User: The target is an aminotransferase-like plant mobile domain-containing protein from Arachis.

Target sequence: MLNEKFRNMSEEKKTIVRDLGFGGLMHIPPLRVHHQLLRELANNFKLGENRLKTGYDSFKIRQKIIGDALGINASGDLFPQKVNYKKLSEDDKEIFRRFQGKTLKSLTDEMMDIGVGNEHDRLMFKRIFILYIQMAFFLPTTINKISPVHLTPIFDMDTITERNWGGHVLSFIIKGITDYKKEKKKAIDGYLFALMIIYFHLSKNKDKKRVERPPKPWIANWSKEQLVERMRAEIEENMSDSSTFESETQEDSEDSPRKESSKKGKK

Starting nanobody, numbered sequentially along the chain: QLQLVESGGGLVQAGGSMRLSCAASGTLFLTLTGWHRQAPGKQRELVAKILSDSTKYDDSVKGRFTISRDNTKNTVYLQMNSLKVEDTAVYYCAAKRLNSGALVVWGQGTQVTVSS

Structure prediction before any mutation:
């Protein structure tokens, strides 16, 4: 799990991760996400408008809101979505060949094993971490191998902290949902967990005054247990045998036919 | 308020197939939807329900009926195969928004008649 890898990093490596601007991701809990909920979010995402349409409200999903949810930079220039191999410098071609097609497992093992005792190894750790975080979080696919879209950020490490990571994540979410709806794929590429966090945050805090709302990043305000209970409340509890339809137009006297607890989603 | 309009009912011979449609006036995001039926002289009973990709069926229709949802059309379907005379009823679509106060909305109903 990703949180487990952060927890097992040396303090030197954790400092490097924070300096890259990804310290907020250390708070993402190790949890198994309900794919049904993620598909529901994707199915109700209006392409073209970039709106998440819920029964509660309709939210425009811009790069800034992705940044607010995950604690990543959402301003500055976007990364290229494709690699033009012919135009790469010889040094960048070497980087491309080194990493193209590597698996998530291979990167994870290298990330945990590499030392950071000199500048060469620190730079290599930074590159490996950036590839890792994209594959594991920001730009997930059903194939756990590096693709060209993962490589474009590591060709310019001097500007990495100033670039538009929120826009990068959002662009891949849009592509993943587009491919899913167009091709009827069973799996959806893109970091749909970000949409879930946005939905949970906005729905929970809709009636709160600004000063009463939890601070950014929004993910840091959710424990594993809170996320599990909220996912359960959204899906599993409502598909139980005890879930029934009550009609307001019927001569039906049951106002509380069930003794379901007010602690929905606690289990 | 969400509104539901059923279509697709009619007369069919036993062993035949029929598809019912329930068109919703808005998004079905986190909306429990389902089909009920009421045969003459009997109580209304749940046939099938769907929330997201999760489905549940009454035992009398398992393996013969399939509930599905098309989010681009905001429509819920009931594919009924291997129909029996006992399936003759008025079929009602229902919906319940889970995140906004749990009001249930019903369609007007569509008659399904299975002849022998």
């Amino acid at each position: 799990m990703l949180n487990e890898k952060f927890r097992n990093m040396s303090e030197e490596k954790k400092t490097i991760v924070r300096d890259l601007g990804f310290g907020g991701l250390m708070h993402i809990p190790p949890l198994r996400v309900h794919h049904q909920l993620l598909r529901e979010l994707a199915n109700n995402f209006k392409l073209g408008e970039n709106r998440l349409k819920t029964g509660y409200d309709s939210f425009k999903i811009r790069q800034k809101i992705i940044g607010d949810a995950l604690g990543i930079n959402a301003s500055g220039d976007l990364f290229p979505q494709k690699v033009n191999y012919k135009k790469l410098s010889e040094d960048d071609k070497e980087i491309f060949r080194r990493f193209q097609g590597k698996t998530l497992k291979s990167l994870t093992d290298e990330m945990m094993d590499i030392g950071v005792g000199n500048e060469h190894d620190r730079l290599m750790f930074k590159r490996i971490f950036i590839l890792y975080i994209q594959m594991a979080f920001f730009l997930p696919t059903t194939i756990n191998k590096i693709s060209p879209v993962h490589l474009t950020p590591i060709f310019d490490m001097d500007t990495i902290t100033e670039r538009n990571w929120g826009g990068h994540v959002l662009s891949f979410i849009i592509k993943g949902i587009t491919d899913y709806k167009k091709e009827k794929k069973k799996a959806i590429d893109g970091y749909l967990f970000a949409l879930m966090i946005i939905y949970f945050h906005l729905s929970k805090n809709k009636d709160k005054k600004r000063v009463e709302r939890p601070p950014k990043p929004w993910i840091a305000n959710w424990s594993k247990e809170q996320l599990v209970e909220r996912m359960r409340a959204e899906i599993e509890e409502n598909m139980s045998d005890s879930s029934t339809f009550e009609s307001e137009t019927q001569e039906d006297s049951e106002d509380s036919p069930r003794k379901e607890s007010s602690k929905k989603g606690k289990k | 308020q969400l509104q539901l309009v059923e279509s697709g009912g009619g007369l069919v011979q036993a062993g035949g197939s029929m598809r019912l449609s329930c068109a919703a006036s808005g998004t079905l995001f986190l909306t429990l939807t389902g089909w009920h039926r009421q045969a003459p002289g009997k109580q209304r009973e749940l046939v099938a329900k769907i929330l997201s990709d999760s489905t549940k069926y009454d035992d009398s229709v398992k393996g013969r009926f399939t509930i599905s949802r098309d989010n681009t059309k905001n429509t819920v379907y009931l594919q009924m195969n291997s129909l029996k005379v006992e399936d003759t009823a008025v079929y009602y679509c229902a919906a319940k928004r889970l995140n906004s106060g749990a009001l249930v909305v019903w369609g007007q109903g569509t008659q399904v008649t299975v002849s022998s």

Expert: All structures and binding outcomes here are computed predictions, not laboratory measurements.

User: What do L98H and S100E do in the binder's CDR3?

Expert: Leu98 rests against target Asn238, while Ser100 has no steady partner. The pair is a predicted gain and becomes the reference. His98 lies against target Ala233 and Glu234, and Glu100 stays unengaged. A polar ring may suit this partly acidic helix, though neither swap is isolated.

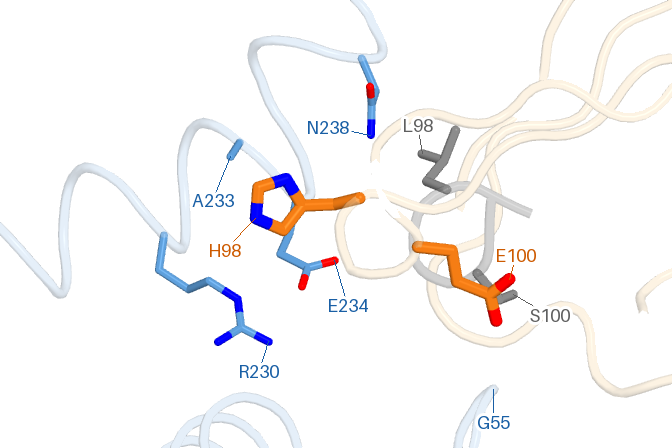
L98H and S100E with target Ala233, Glu234 and Asn238, showing old side chains in gray, new ones in orange and target residues in blue. Here and below, any dashes link polar atoms that lie close in one sampled model; the text counts only contacts that most of the models share.

User: What about G34L in CDR1?

Expert: Gly34 only grazes target Phe245. Predicted affinity is about unchanged, so the reference stays. Leu34 packs against Phe245, but the binder shifts, its Leu32 leaves that ring and its Lys49 loses two hydrogen bonds. These effects may cancel.

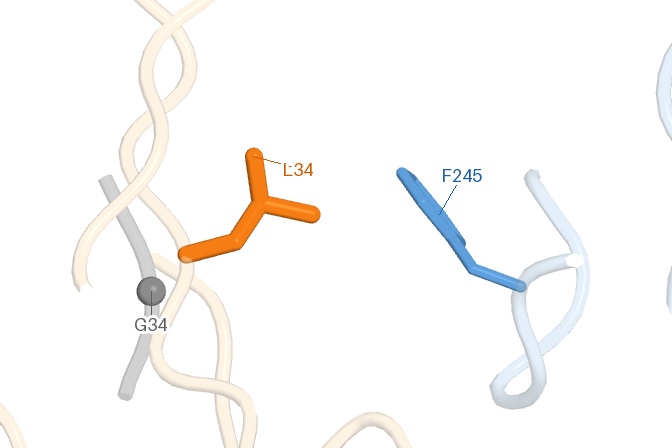
G34L with target Phe245.

User: And K49I in CDR2 with A95I in CDR3?

Expert: Lys49 hydrogen-bonds to the target backbone at Asn238, Ser240 and Ser243 and touches Met239; Ala95 brushes target Phe245. This variant is expected to reduce affinity. Ile49 meets Met239 and Phe245, but the pose moves and binder Lys56 loses its salt bridge to target Asp241. Isoleucine cannot replace lysine's hydrogen bonds, a plausible cost, although Ile95 may contribute.

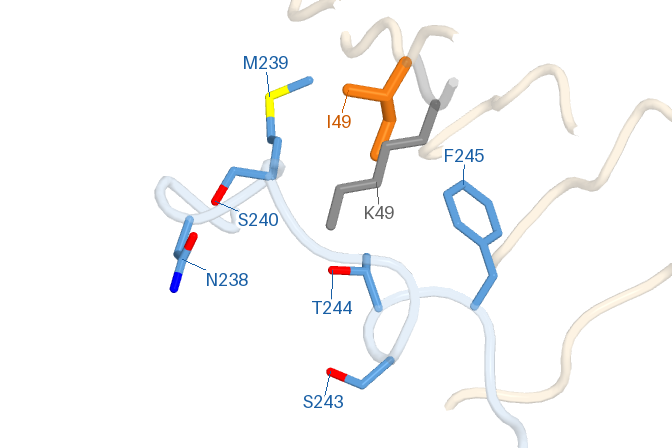
K49I with target Asn238, Met239, Ser240 and Ser243.

User: How do D53G in CDR2 and N99L in CDR3 fare?

Expert: Asp53 forms a salt bridge with target Arg39, and Asn99 skims target Tyr56 and Lys206. The predicted loss is large. No reliable pose emerges, so the cause is uncertain; removing the charge pair is one candidate.

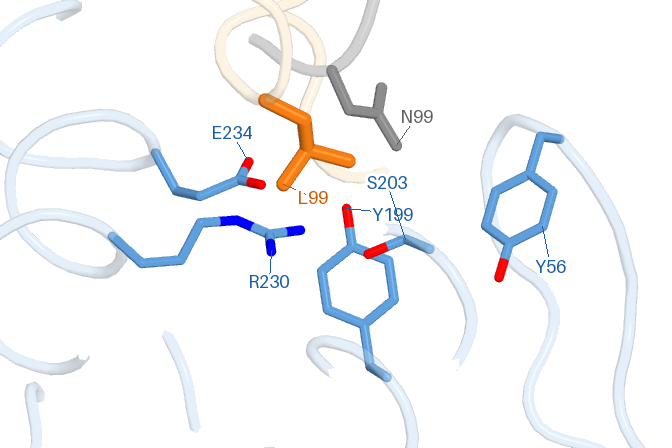
N99L laid onto the reference pose, with target Tyr56, Tyr199 and Arg230.

User: What if S54R in CDR2 accompanies H98L?

Expert: Ser54 touches target Met239, and His98 meets target Ala233 and Glu234. Predicted affinity falls sharply, and the binder cannot be placed with confidence. A long, charged arginine may fit poorly beside methionine, but the return to Leu98 could also matter.

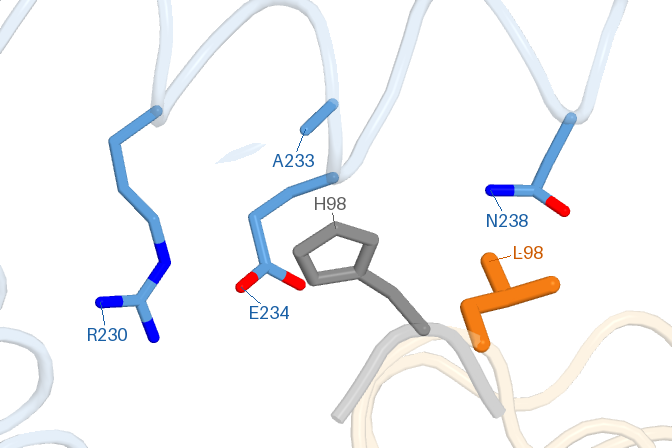
H98L with target Ala233, Glu234 and Asn238.

User: What does L32F do in CDR1?

Expert: Leu32 sits against target Asn238 and Phe245. The swap is predicted to destabilize the complex severely. There is no dependable pose to inspect, but a rigid aromatic ring may be too bulky here.

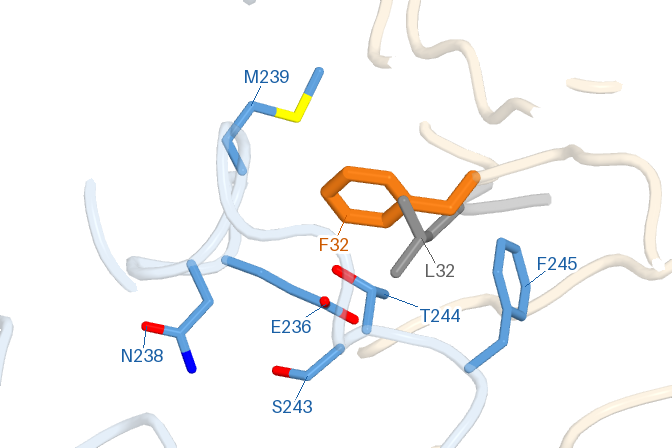
L32F with target Asn238, Met239 and Phe245.

User: And T33L in CDR1 with H98L?

Expert: Thr33 lightly contacts target Phe245, while His98 rests on target Ala233 and Glu234. This is a predicted loss. Leu33 adds little contact, and Leu98 trades Ala233 for Asn238, consistent with a preference for histidine without proving it. The milder loss also hints that Arg54 was costly earlier.

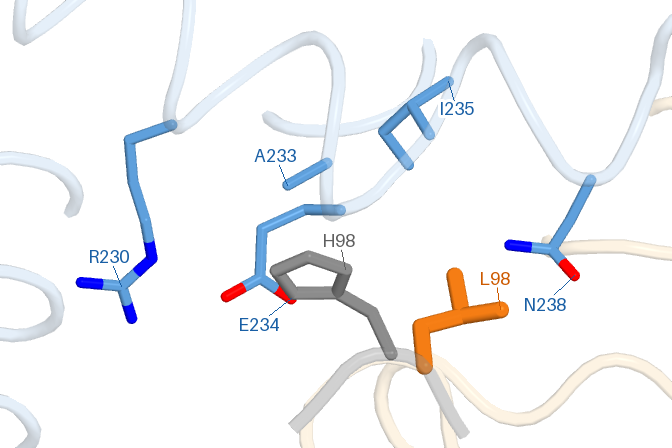
H98L with target Ala233, Glu234, Ile235 and Asn238.

User: What happens with T27Y and F29E in CDR1?

Expert: Thr27 touches target Thr54 and Gly55. Phe29 nestles among target Glu40, Leu41, Asn44, Thr54 and Tyr199. Together the swaps are predicted to be very harmful, leaving no trustworthy pose. Glutamate would remove aromatic packing and put negative charge near Glu40, though Tyr27 may share the blame.

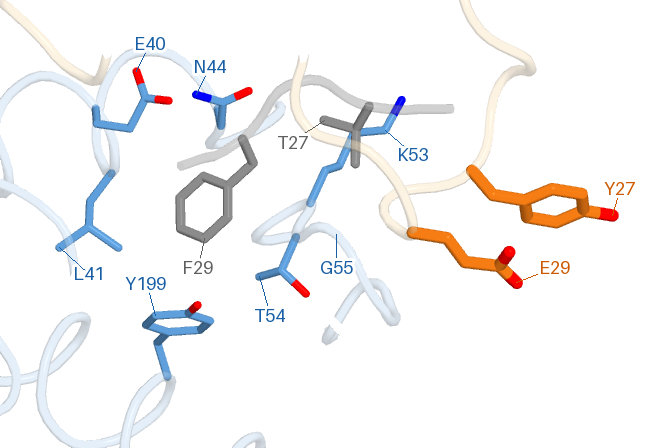
T27Y and F29E laid onto the reference pose, with target Glu40, Asn44, Thr54 and Tyr199.

User: How about S52L and S54L in CDR2?

Expert: Ser52 touches target Gln36 and hydrogen-bonds to Glu40; Ser54 contacts target Met239. The pair is predicted to be harmless, without benefit, and is not kept. Leu52 reaches target Ile235 and Leu54 stays on Met239, but binder Leu51 loses its backbone hydrogen bond to Gln36. Added packing may just offset lost polar bonds.

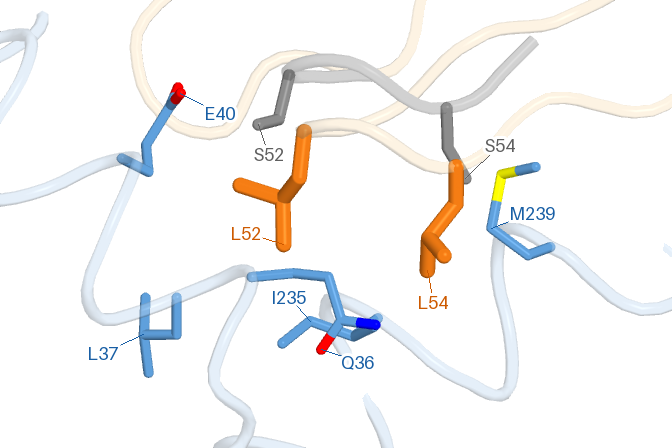
S52L and S54L with target Gln36, Glu40, Ile235 and Met239.

User: And S54L alone?

Expert: Ser54 again starts against target Met239. Predicted affinity rises, making this the reference. Leu54 spans target Gln36 and Met239, while binder Ser52 exchanges its hydrogen bond to Glu40 for one to the Gln36 backbone. Leucine probably fills this space better, and Leu52 seems to have cancelled that benefit in the previous variant.

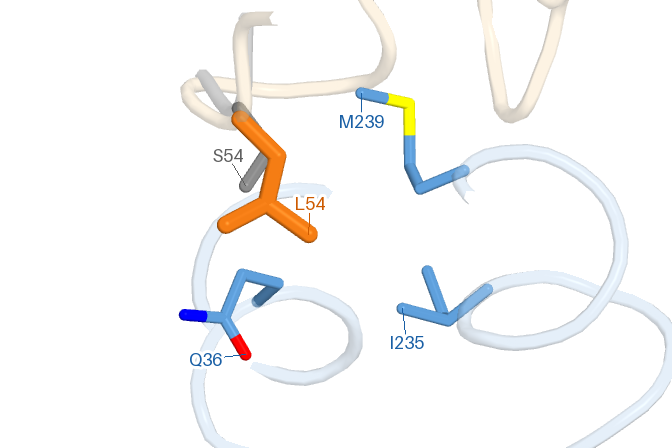
S54L with target Gln36, Ile235 and Met239.

User: What does F29L do?

Expert: Phe29 contacts target Glu40, Leu41, Asn44, Thr54 and Tyr199. The swap is expected to reduce affinity. Leu29 keeps all but Tyr199, suggesting that this pocket needs the ring's reach as well as its hydrophobicity.

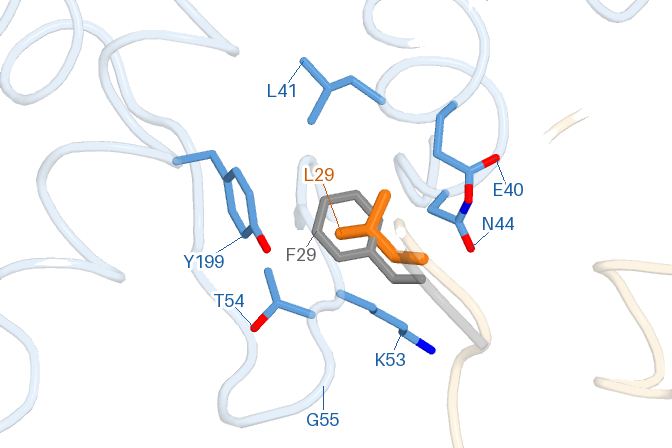
F29L with target Glu40, Leu41, Asn44, Thr54 and Tyr199.

User: What about G34L together with A102K in CDR3?

Expert: Gly34 grazes target Phe245, and Ala102 has no lasting contact. The pair is predicted to stabilize the complex and becomes the reference. Leu34 merely brushes target Thr244, and Lys102 finds no steady partner. The binder resettles, however: its Leu32 moves from Phe245 to target Met239, its Lys49 bonds to the Met239 backbone, and its Lys96 forms a salt bridge with target Asp241. The benefit may thus be indirect. G34L alone was neutral on an earlier reference, so Lys102 or the combination may matter.

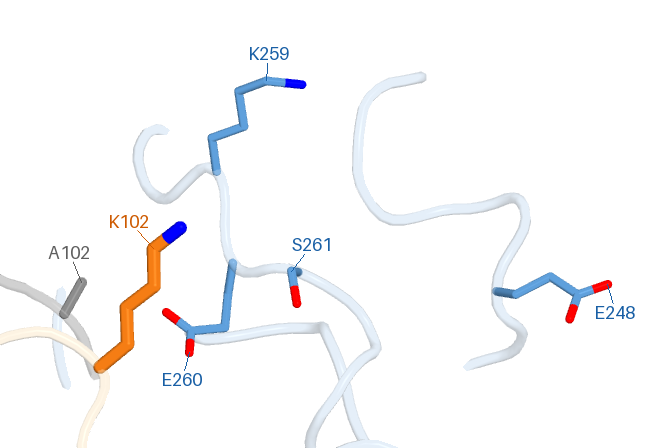
A102K with target Glu248, Lys259, Glu260 and Ser261.

User: How does L54F fare?

Expert: Leu54 lies against target Gln36 and Met239. Predicted affinity falls steeply. Phe54 retains only Met239, and the pose shifts, costing binder Thr27, Leu32 and Ser52 some packing. The site seems to accommodate a branched aliphatic chain better than a broad ring.

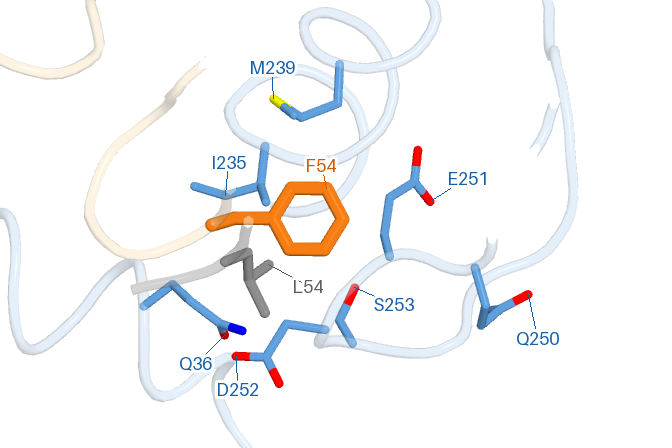
L54F with target Gln36, Ile235 and Met239.

User: And L34Q with S52T?

Expert: Leu34 skims target Thr244; Ser52 touches target Gln36 and Glu40 and bonds to the Gln36 backbone. The variant is predicted to be harmful. In a shifted pose, Gln34 hydrogen-bonds to the target backbone at Ser243 and Phe245, but Thr52 keeps only Glu40. The new bonds apparently do not make up for contacts lost at target Gln36, Glu234 and Met239.

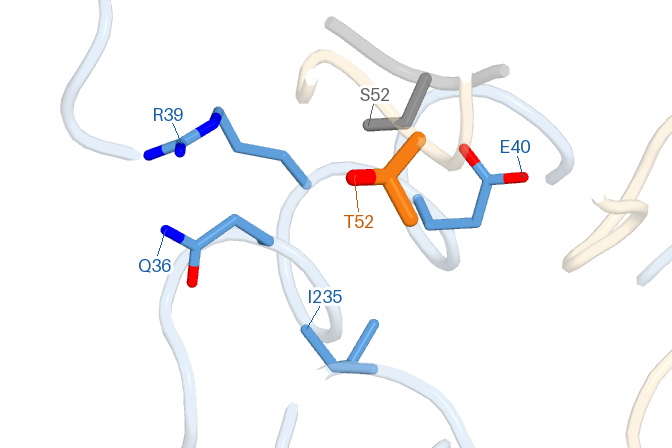
S52T with target Gln36, Arg39 and Glu40.

User: What happens with T27N plus K96Y in CDR3?

Expert: Thr27 hydrogen-bonds to target Asn44 and touches Lys53 and Thr54. Lys96 pairs with target Asp241, although it also lies near the like-charged Arg258. The result is a large predicted loss. The pose changes, Asn27 keeps the Asn44 bond but leaves Lys53, and Tyr96 rests on target Asn238. The missing salt bridge may be part of the cause.

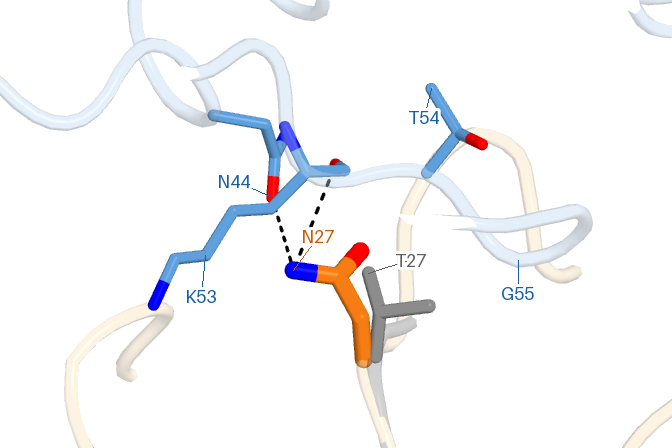
T27N, with the old binder laid onto the new pose, beside target Asn44, Lys53 and Thr54.

User: What about H98I and N99L?

Expert: His98 contacts target Ala233 and Glu234, while Asn99 brushes target Tyr56, Tyr199 and Lys206. These swaps are expected to reduce affinity greatly. Ile98 meets target Glu234 and Ile235, and Leu99 engages target Arg230 and Met231. The more hydrophobic loop may draw the binder out of position, since its Leu30, Leu32 and Lys49 each lose a former contact.

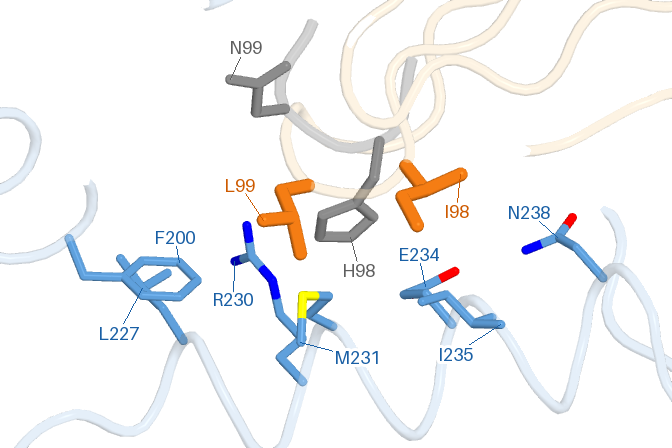
H98I and N99L with target Arg230, Met231, Glu234 and Ile235.

User: And K96Y alone?

Expert: Lys96 forms the salt bridge to target Asp241. Predicted affinity falls. Tyr96 again settles on target Asn238, and the shifted binder loses contacts with target Met239 and Gln36. Positive charge therefore seems useful here, and the larger loss alongside T27N suggests that Asn27 carries an added cost.

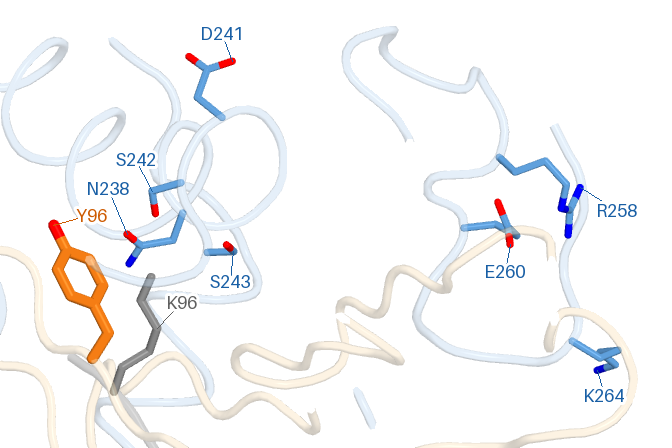
K96Y with target Asn238, Asp241 and Arg258.

User: Which variant ranks highest overall?

Expert: The one carrying G34L, S54L, L98H, S100E and A102K. It shows a large predicted gain over the start, with a confidently modelled interface.

Its sequence: QLQLVESGGGLVQAGGSMRLSCAASGTLFLTLTLWHRQAPGKQRELVAKILSDLTKYDDSVKGRFTISRDNTKNTVYLQMNSLKVEDTAVYYCAAKRHNEGKLVVWGQGTQVTVSS

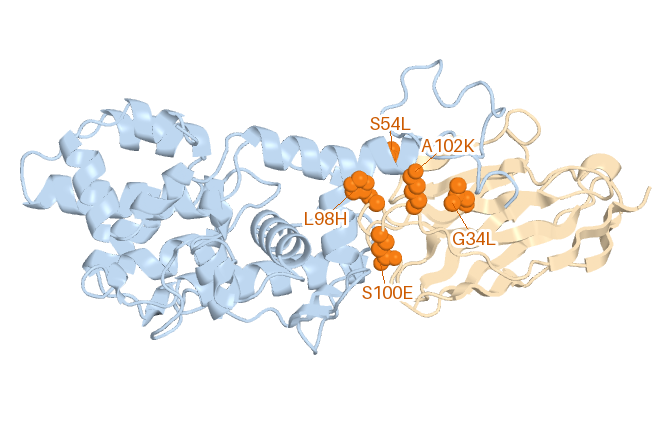
The whole final complex, with the target pale blue, the binder pale orange and side chains that differ from the start as orange spheres.

User: What does this target want from a binder?

Expert: In CDR1, the predictions favor an aromatic Phe29 reaching target Tyr199, a small polar Thr27 at target Asn44, and leucines at 30 and 32 against the target's helices. In CDR2, they favor aliphatic Leu51 and Leu54 around target Met239, with Lys49 and a small Ser52 hydrogen-bonding to the target backbone. Salt bridges join binder Asp53, Arg69 and Lys96 to target Arg39, Glu40 and Asp241, respectively, and binder His98 appears to suit target Ala233 and Glu234. The case for binder positions 30, 51 and 69 rests on modelled contacts alone.

The predictions disfavor phenylalanine at binder position 32 or 54, a smaller side chain at 29 and tyrosine at 96. With less certainty, because those swaps came in pairs, they also argue against arginine at 54, removing the charge at 49 or 53, and aliphatic side chains at 98 and 99.